# Designing a minibinder against a DUF4291 domain-containing protein

The surface this binder covers on its target, a DUF4291 domain-containing protein, mixes exposed aromatic and methionine side chains with polar strands and loops rich in lysine and arginine. The binder has 94 residues. All structures and binding effects described here come from computational prediction, with no laboratory measurement behind them.

Target sequence: MTDNNPYRAIRAKFTENTITIYQAYSNEIADAALGAGAFVAPFKRGRMTWIKPSFLWVAYRSGWATKPNQERVLAIEITRSGFEWALRNACLSHVDNSLYKDKSPWESRMQASCVRVQWDPERDFHFNPLGYRSIQIGLKGEAVDRYVDEWIVSITDITEQIRKVSDLVSSGQLGEAKKQMPEKCLYDLPGNVGEMIGASPAVKEPTSHQM

Starting binder: MTKEEFEKLSDEELLKIAKEEYPDEDIDDLFEDFLQEYGEGVSEKIVAIMLQAYLDLMNGKQSSDAIKSLSDEEIEKLGDNGVLSVETLKYLRE

Backbone model:
């Protein structure tokens, strides 16, 4: 692990105003959402939904878009303000001793929070776990409503891109697979949000000669 | 309910418990999704236990009696390619 590769960090494609996250759905949900430009039936707001800023993580979870009810992968641009609202309202799915030395505040937050954060291993092209973590964010209740009604800027079908990367990997063309990957950069977390979600501290001085 | 009591329950009995505890959740729909997600690599009973733990976590519980019946090996299988990480599942078991 290099000095510039924090253990728990958000690596994403983002602009000044938006961040791209990924979700995999059935053909029926994806077709309806792409047709409407928004999540509509049969999408269910009453179900918890998970968003992931990592392309390879959604590829891993969906089995390169081959798992049932995960045959379509969507790139969804959401507002950074909405993404950061989710993080500020998030609770880690388990106690992190470095974050919560006294469990009482964590217990209260768990009961009140409509957002969950997990730090899962990031994956390489062959789905081997890497030595650093990727964020997965679970939304329920109010958070789902805000996500659907307020945060989404665009929805794009990237299933063909996912399958193209899969084909290139399976044929040993890793250099070409890398060219098909979306950009990903370290996402700057505002204020104390990083501490709240257990993210690794930013390097105080960037290592200017690595990367 | 104890670890030993959960070990004796069928997947049907586990789902009935979940439906009684969480009547507003579409338990059958969620269970079917998890069965398809884990495939033949994880027994239907283990998937039902995972479903209960998922619902417990999502509804603000700090532990889940259902997950206490699972071994470390079973937890590793659930966390390898599932929605909840190994770390989260182990915490719920405590």
């Amino acid at each position: 692990m290099t000095d510039n590769n924090p253990y728990r960090a958000i690596r994403a494609k983002f602009t000044e105003n938006t961040i791209t996250i990924y979700q995999a759905y059935s053909n029926e949900i994806a077709d309806a959402a792409l047709g409407a430009g928004a999540f509509v039936a049969p999408f269910k707001r009453g179900r918890m939904t998970w968003i992931k800023p990592s392309f390879l993580w959604v590829a891993y979870r969906s089995g390169w878009a081959t798992k049932p009810n995960q045959e379509r992968v969507l790139a969804i641009e959401i507002t950074r303000s909405g993404f950061e609202w989710a993080l500020r309202n998030a609770c880690l799915s388990h106690v992190d001793n470095s974050l919560y030395k006294d469990k009482s505040p964590w217990e209260s937050r768990m009961q009140a929070s409509c957002v969950r954060v997990q730090w899962d291993p990031e994956r390489d092209f062959h789905f081997n776990p890497l030595g650093y973590r990727s964020i997965q964010i679970g939304l329920k209740g109010e958070a789902v409503d805000r996500y659907v009604d307020e945060w989404i800027v665009s929805i794009t079908d990237i299933t063909e891109q996912i399958r193209k990367v899969s084909d290139l990997v399976s044929s040993g063309q890793l250099g070409e697979a890398k060219k098909q990957m979306p950009e990903k950069c370290l996402y700057d977390l505002p204020g104390n949000v990083g501490e709240m979600i257990g993210a690794s501290p930013a390097v105080k001085e960037p290592t200017s000669h690595q990367m | 309910m104890t670890k030993e009591e959960f070990e004796k329950l069928s997947d049907e009995e586990l789902l009935k418990i979940a439906k009684e505890e969480y009547p507003d959740e579409d338990i059958d729909d969620l269970f079917e999704d998890f069965l398809q997600e884990y495939g033949e690599g994880v027994s239907e009973k283990i998937v039902a236990i995972m479903l209960q733990a998922y619902l417990d976590l999502m509804n603000g519980k700090q532990s889940s009696d259902a997950i206490k019946s699972l071994s470390d090996e079973e937890i590793e299988k659930l966390g390898d390619n599932g929605v909840l990480s190994v770390e989260t599942l182990k915490y719920l078991r405590e």

Each design adds mutations to the parent sequence, meaning the best binder so far, and is compared with it.

## V83K, S85N and Y91F

In silico, this variant's affinity falls far below that of the parent sequence. In the parent, binder Val83 rests on target Trp50, the backbone of binder Ser85 hydrogen-bonds to target Gln118, and binder Tyr91 lies against target His94 and Val95. The variant has no reliable bound structure, so the loss cannot be traced to any one mutation.

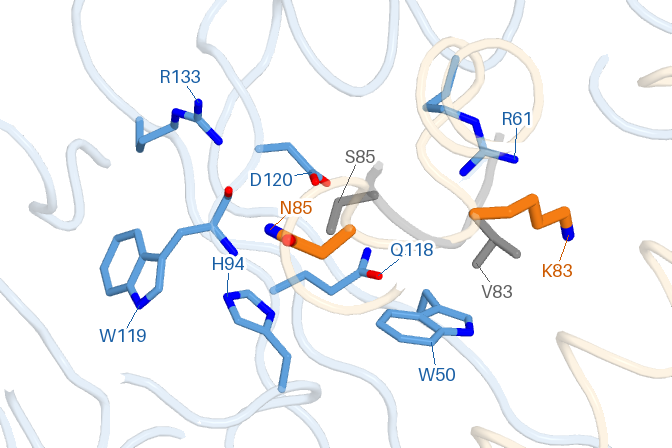
V83K and S85N overlaid on the parent's pose near target Trp50, Arg61 and Gln118, with old side chains gray, new ones orange and target residues blue. The close-ups each come from a single predicted structure, whose polar contacts are dashed; some don't hold up in repeat predictions, and the text doesn't count them.

## E37W, G60E and G82Y

With these mutations, the binder is predicted to rank far below the parent sequence. Tryptophan cannot keep the salt bridge from binder Glu37 to target Arg61. Binder Gly60 and Gly82 only graze the target, but larger residues may crowd it or strain their loops. No convincing complex emerges to settle the matter.

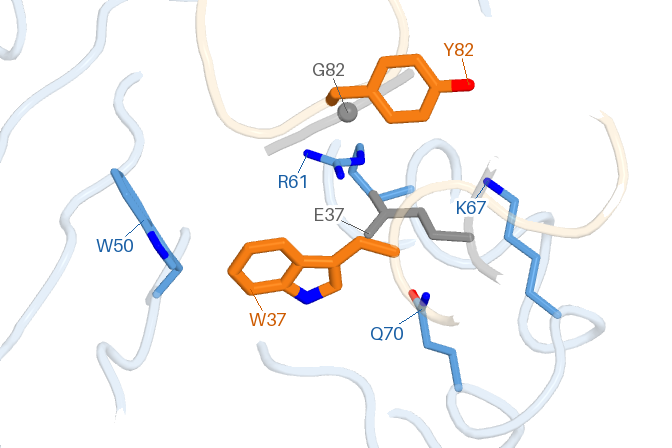
E37W and G82Y with target Trp50, Arg61, Lys67 and Gln70.

## Q36M, M58E and G82E

As a result of these mutations, predicted affinity drops sharply, and the binder's placement becomes uncertain. Binder Gln36 had touched target Pro68 and hydrogen-bonded to Asn69, while binder Met58 had nestled against target Met48, Trp50 and Arg116. A carboxylate beside that methionine and tryptophan is plausibly costly, though the changes at 36 and 82 may contribute.

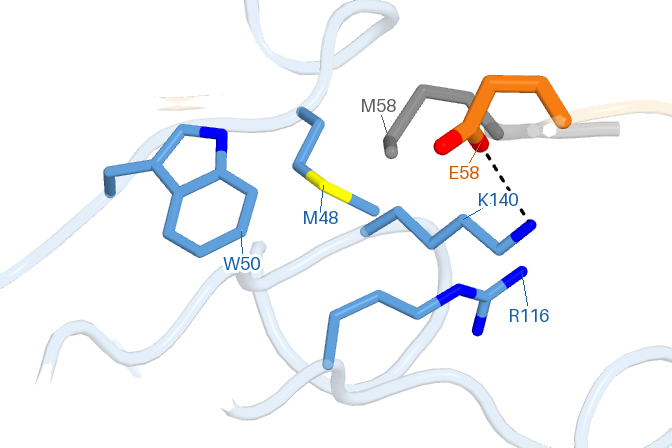
M58E with target Met48, Trp50, Arg116 and Lys140.

## E37A, G82Y and T88D

As far as modelled binding goes, this combination is detrimental. Binder Ala37 gives up the salt bridge to target Arg61. Binder Asp88 keeps threonine's hydrogen bonds to target His94 and Gln118, but brings a negative charge near target Asp120. Binder Tyr82 reaches target Gln70 and makes a backbone hydrogen bond to Arg61, yet the binder shifts and its Leu57 and Met58 lose some packing. The added contacts apparently cannot offset these costs.

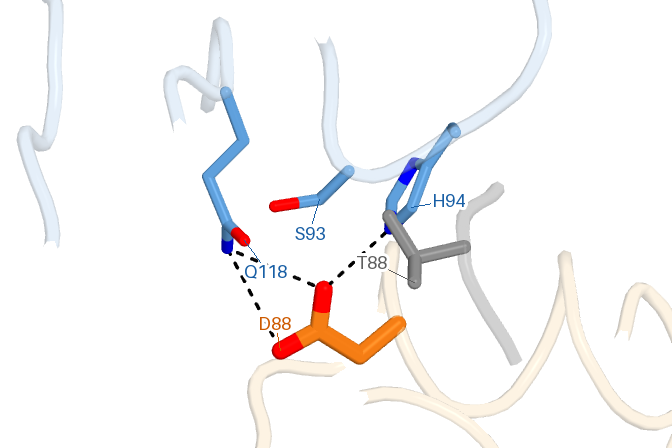
T88D with target Ser93, His94 and Gln118.

## M58A, V83D and E87L

This binder is a much weaker predicted hit than the parent sequence and finds no dependable binding position. Binder Met58 and Val83 both covered target Trp50, a job for which alanine is probably too short and aspartate too polar. Leucine also removes the charge that paired binder Glu87 with target Arg133.

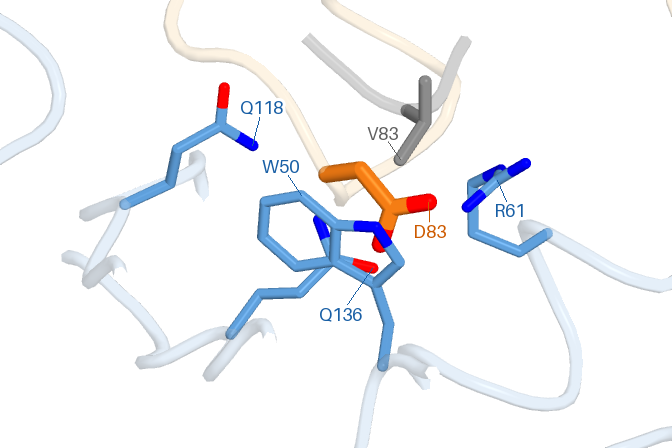
V83D overlaid on the parent's pose, with target Trp50, Arg61, Gln118 and Gln136.

## L78I, S85N and Y91F

In silico, affinity improves over the parent sequence, and all three mutations are carried forward. Binder Asn85 keeps serine's backbone hydrogen bond to target Gln118, packs against that residue, and adds hydrogen bonds to target Asp120 and the Trp119 backbone. Binder Phe91 retains tyrosine's contacts with target His94 and Val95 and also meets Lys103 and Trp106. Binder position 78 has no consistent target contact before or after.

An amide suits the polar strand, and a plain aromatic ring suits the tryptophan-containing patch. However, S85N and Y91F also appeared in the first design, with V83K instead of L78I, so their value seems to depend on context.

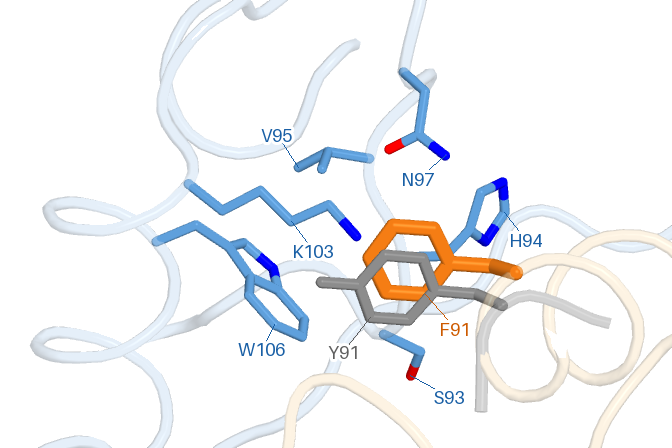
Y91F with target His94, Val95, Lys103 and Trp106.

## Y54F, E87L and E94M

With these mutations, the binder likely ranks far below the parent sequence. Phenylalanine could in principle preserve the packing of binder Tyr54 on target Trp50. The other changes remove salt bridges, from binder Glu87 to target Arg133 and binder Glu94 to target Lys103. Lost charge pairing is a reasonable suspect, but there is no trustworthy complex to inspect.

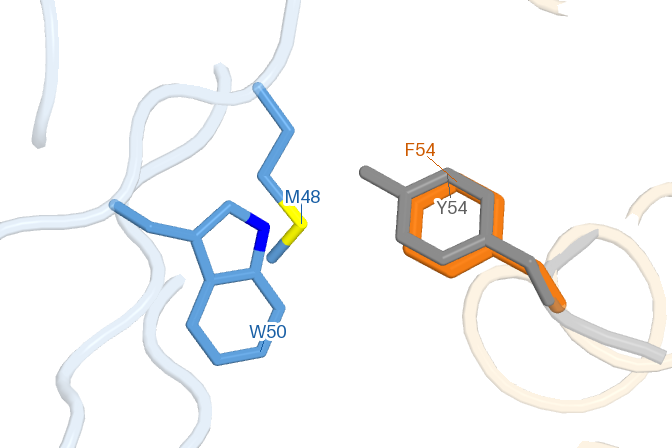
Y54F overlaid on the parent's pose, with target Met48 and Trp50.

## L57T and D80E

As a result of this pair, computed affinity decreases steeply. Binder Leu57 had packed against target Ser93, Trp106 and Met110, whereas threonine merely brushes Ser93 and Arg116. Binder Glu80 makes a backbone hydrogen bond to target Tyr60 but loses aspartate's contact with Pro121 and salt bridge to Arg123. Keeping a charge does not guarantee keeping its partner, and the smaller residue at 57 probably leaves nonpolar surface uncovered.

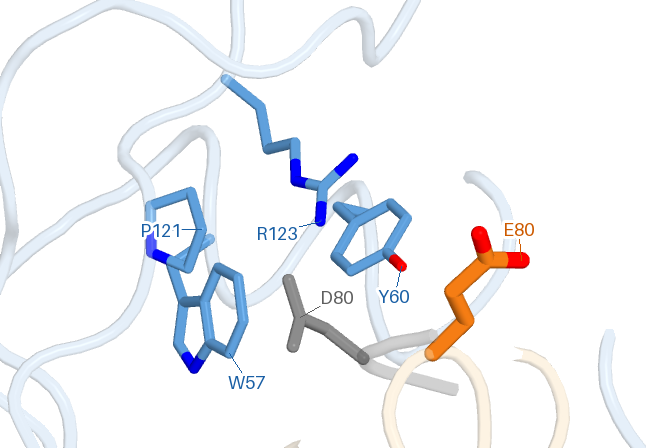
D80E with target Trp57, Tyr60, Pro121 and Arg123.

## D29E, L84R and N85F

For predicted binding, these mutations are strongly detrimental, leaving no well-defined complex. Phenylalanine cannot make the side-chain hydrogen bonds of binder Asn85 to target Trp119 and Asp120. Arginine adds bulk and charge where binder Leu84 just skimmed target Gln118. Lengthening binder Asp29 might also disturb its salt bridges to target Lys44 and Arg47.

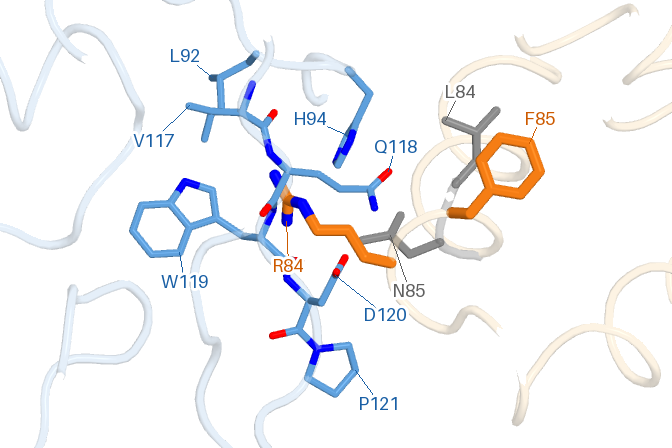
N85F and L84R overlaid on the parent's pose, near target Gln118, Trp119 and Asp120.

## D29L, F91P and E94R

This binder is a far weaker computed hit than the parent sequence, with no settled orientation. Binder Asp29 loses the charge that matched target Lys44 and Arg47, and binder position 94 turns positive beside target Lys103. Proline removes the ring that binder Phe91 laid against target His94 and Trp106, and may distort its helix. Any of these could matter.

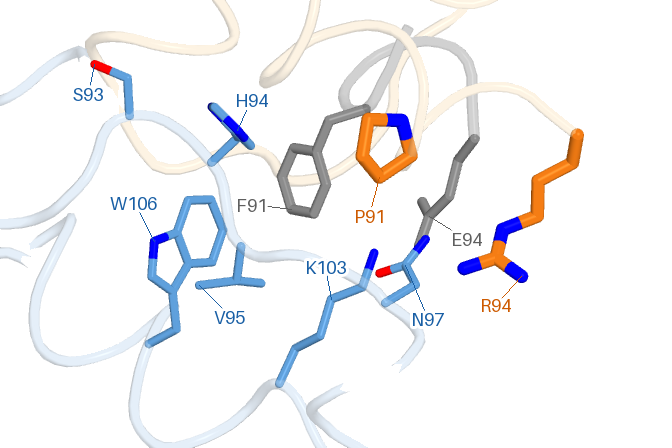
F91P and E94R overlaid on the parent's pose, near target His94, Lys103 and Trp106.

## L57A, N59S and T88E

In silico, affinity declines greatly relative to the parent sequence, and no credible complex forms. Binder Asn59 had no lasting target contact, but alanine trims away most of the side chain with which binder Leu57 met target Trp106 and Met110. Binder Thr88 had fitted among target Ser93, His94 and Gln118. Glutamate there, like aspartate earlier, may be repelled by target Asp120.

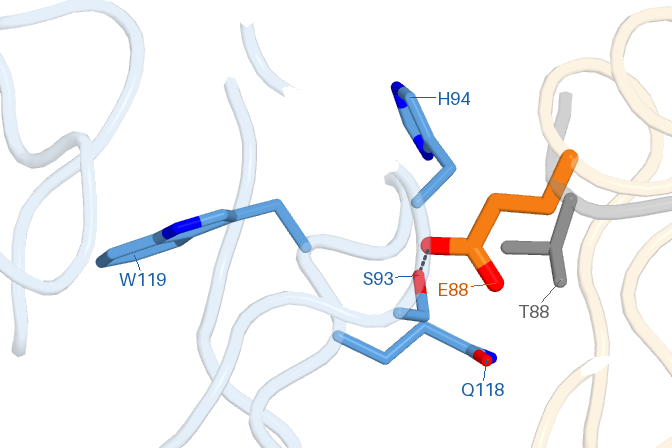
T88E with target Ser93, His94, Gln118 and Trp119.

## D80W, E87Q and F91S

With these mutations, the binder is expected to rank well below the parent sequence. Binder Asp80 and Glu87 lose the charges that paired with target Arg123 and Arg133, and serine offers little of the surface that binder Phe91 presented to target Trp106. Without a reliable bound model, these remain possible explanations.

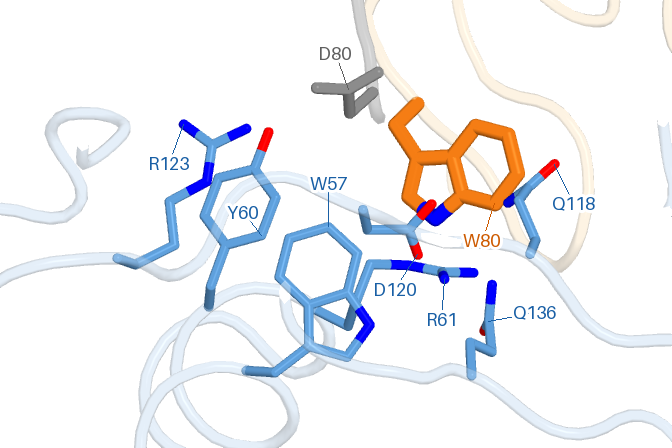
D80W overlaid on the parent's pose, near target Tyr60, Asp120 and Arg123.

## Q36V, M50G and V83K

As a result of these mutations, predicted affinity increases, and this design becomes the parent sequence. Binder Val36 packs on target Pro68 as glutamine did, and binder position 50 makes no persistent target contact either way. Binder Lys83 gives up valine's contacts, including target Trp50, and sits near the like charge of target Arg61.

These local changes do not explain the gain. The binder repositions, bringing its Asp26 against target Lys44, its Met58 against Ser93 and its Asn59 within hydrogen-bonding reach of Lys140, while other contacts lapse. V83K was also in the first design, so lysine is tolerated here without being demonstrably helpful.

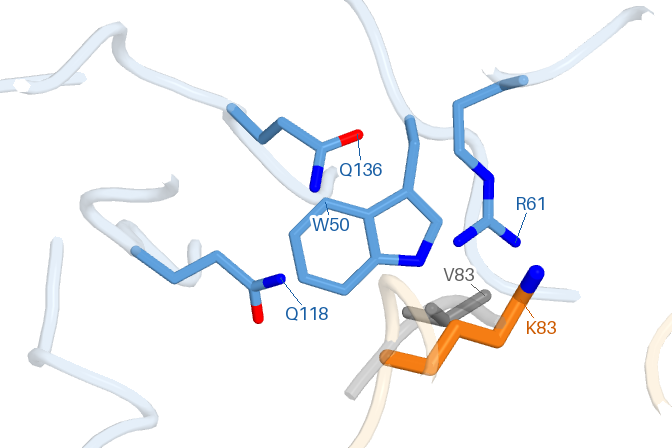
V83K with target Trp50, Arg61, Gln118 and Gln136.

## F6Y, I46T and V47I

As far as modelled binding goes, this set is highly detrimental. None of these binder positions holds a steady target contact before or after, yet binder Met58 comes off target Trp50 and Ser93, and binder Asp26 leaves target Lys44. Positions 46 and 47 share a helix with Met58, so altered packing within the binder might displace it.

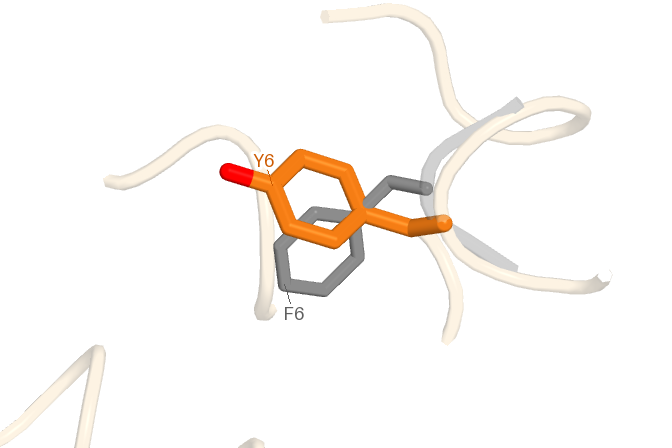
F6Y, with the parent overlaid on the new pose and no target residue close enough to draw.

## D29R, D33E and E87N

This binder is a much weaker predicted hit than the parent sequence and lacks a convincing bound position. Arginine places a positive charge where binder Asp29 lay near target Lys44 and Arg47, which probably causes repulsion. Lengthening binder Asp33 may upset its salt bridge to Arg47. Binder Glu87, which packs on target Val95 in this parent, becomes shorter and neutral.

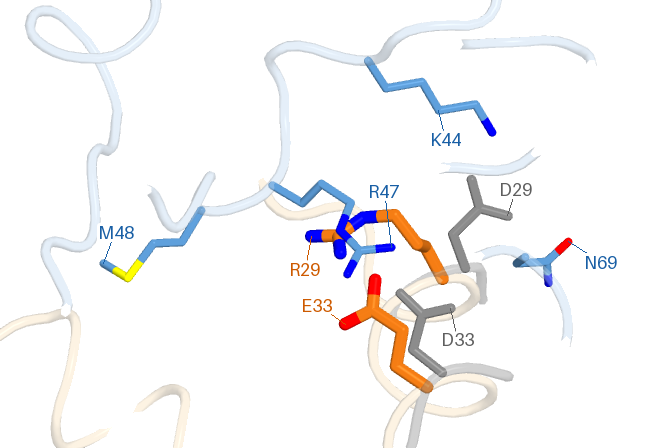
D29R and D33E overlaid on the parent's pose, with target Lys44, Arg47, Met48 and Asn69.

## F6Y and S63P

In silico, affinity improves over the parent sequence, and both mutations are kept. Neither binder position consistently touches the target, before or after. The binder nevertheless shifts: its Tyr54 settles on target Trp50 and its Leu57 on target Ser93 and Trp106, while its Asp26 and Met58 lose some contacts. Proline may stiffen the loop following the helix that carries Tyr54 and Leu57, but S63P was never tried alone, and F6Y previously appeared in a much weaker predicted binder.

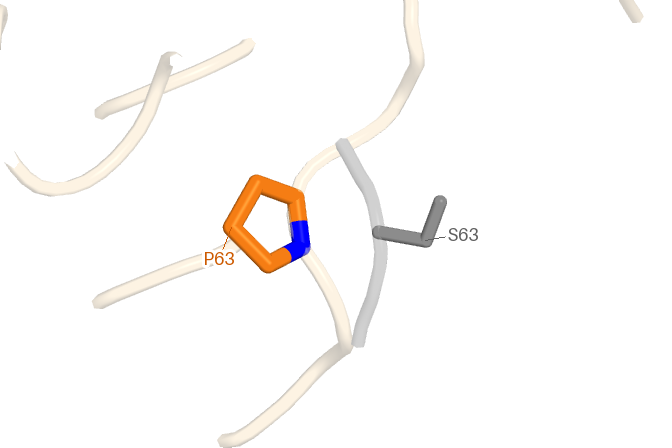
S63P, with the parent overlaid on the new pose and no target residue close enough to draw.

## The resulting binder

The best design overall carries F6Y, Q36V, M50G, S63P, L78I, V83K, S85N and Y91F. It is predicted to bind far better than the starting binder, and its interface is modelled with confidence.

Final sequence: MTKEEYEKLSDEELLKIAKEEYPDEDIDDLFEDFLVEYGEGVSEKIVAIGLQAYLDLMNGKQPSDAIKSLSDEEIEKIGDNGKLNVETLKFLRE

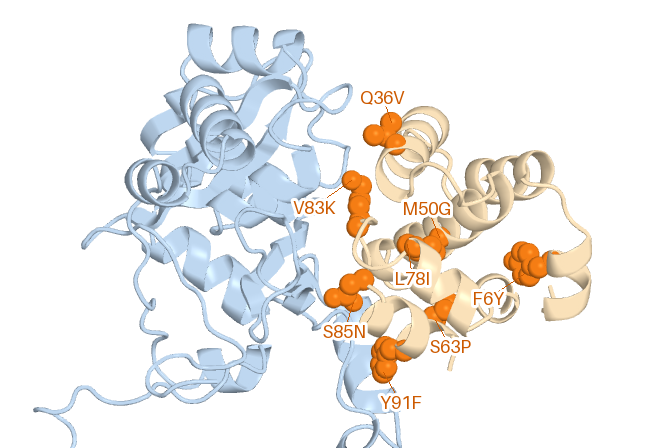
The whole final complex, with the target pale blue, the binder pale orange and side chains that differ from the start as orange spheres.

## What this target wants from a binder

Because mutations always came in groups, these preferences are inferences. The predictions favor sizeable hydrophobic or aromatic binder residues over the target's nonpolar patches: Tyr54 and Met58 on target Met48 and Trp50, Leu57 on target Trp106 and Met110, and Phe91 among target His94, Val95, Lys103 and Trp106.

Along the target strand around Gln118, they favor compact, neutral hydrogen-bonding side chains, namely binder Asn85 and Thr88. Around these, they favor acids facing the target's basic residues: binder Asp26 and Asp29 at Lys44, Asp33 at Arg47, Glu37 at Arg61, Asp80 at Arg123, Glu87 at Arg133 and Glu94 at Lys103.

The predictions argue against shrinking binder residues 57, 58 or 91, neutralizing or reversing those acids, placing an acid at 58 or 88, and replacing Gly82. Even lengthening an aspartate to glutamate deserves caution, as do mutations away from the interface, which can change how the whole binder sits in the model.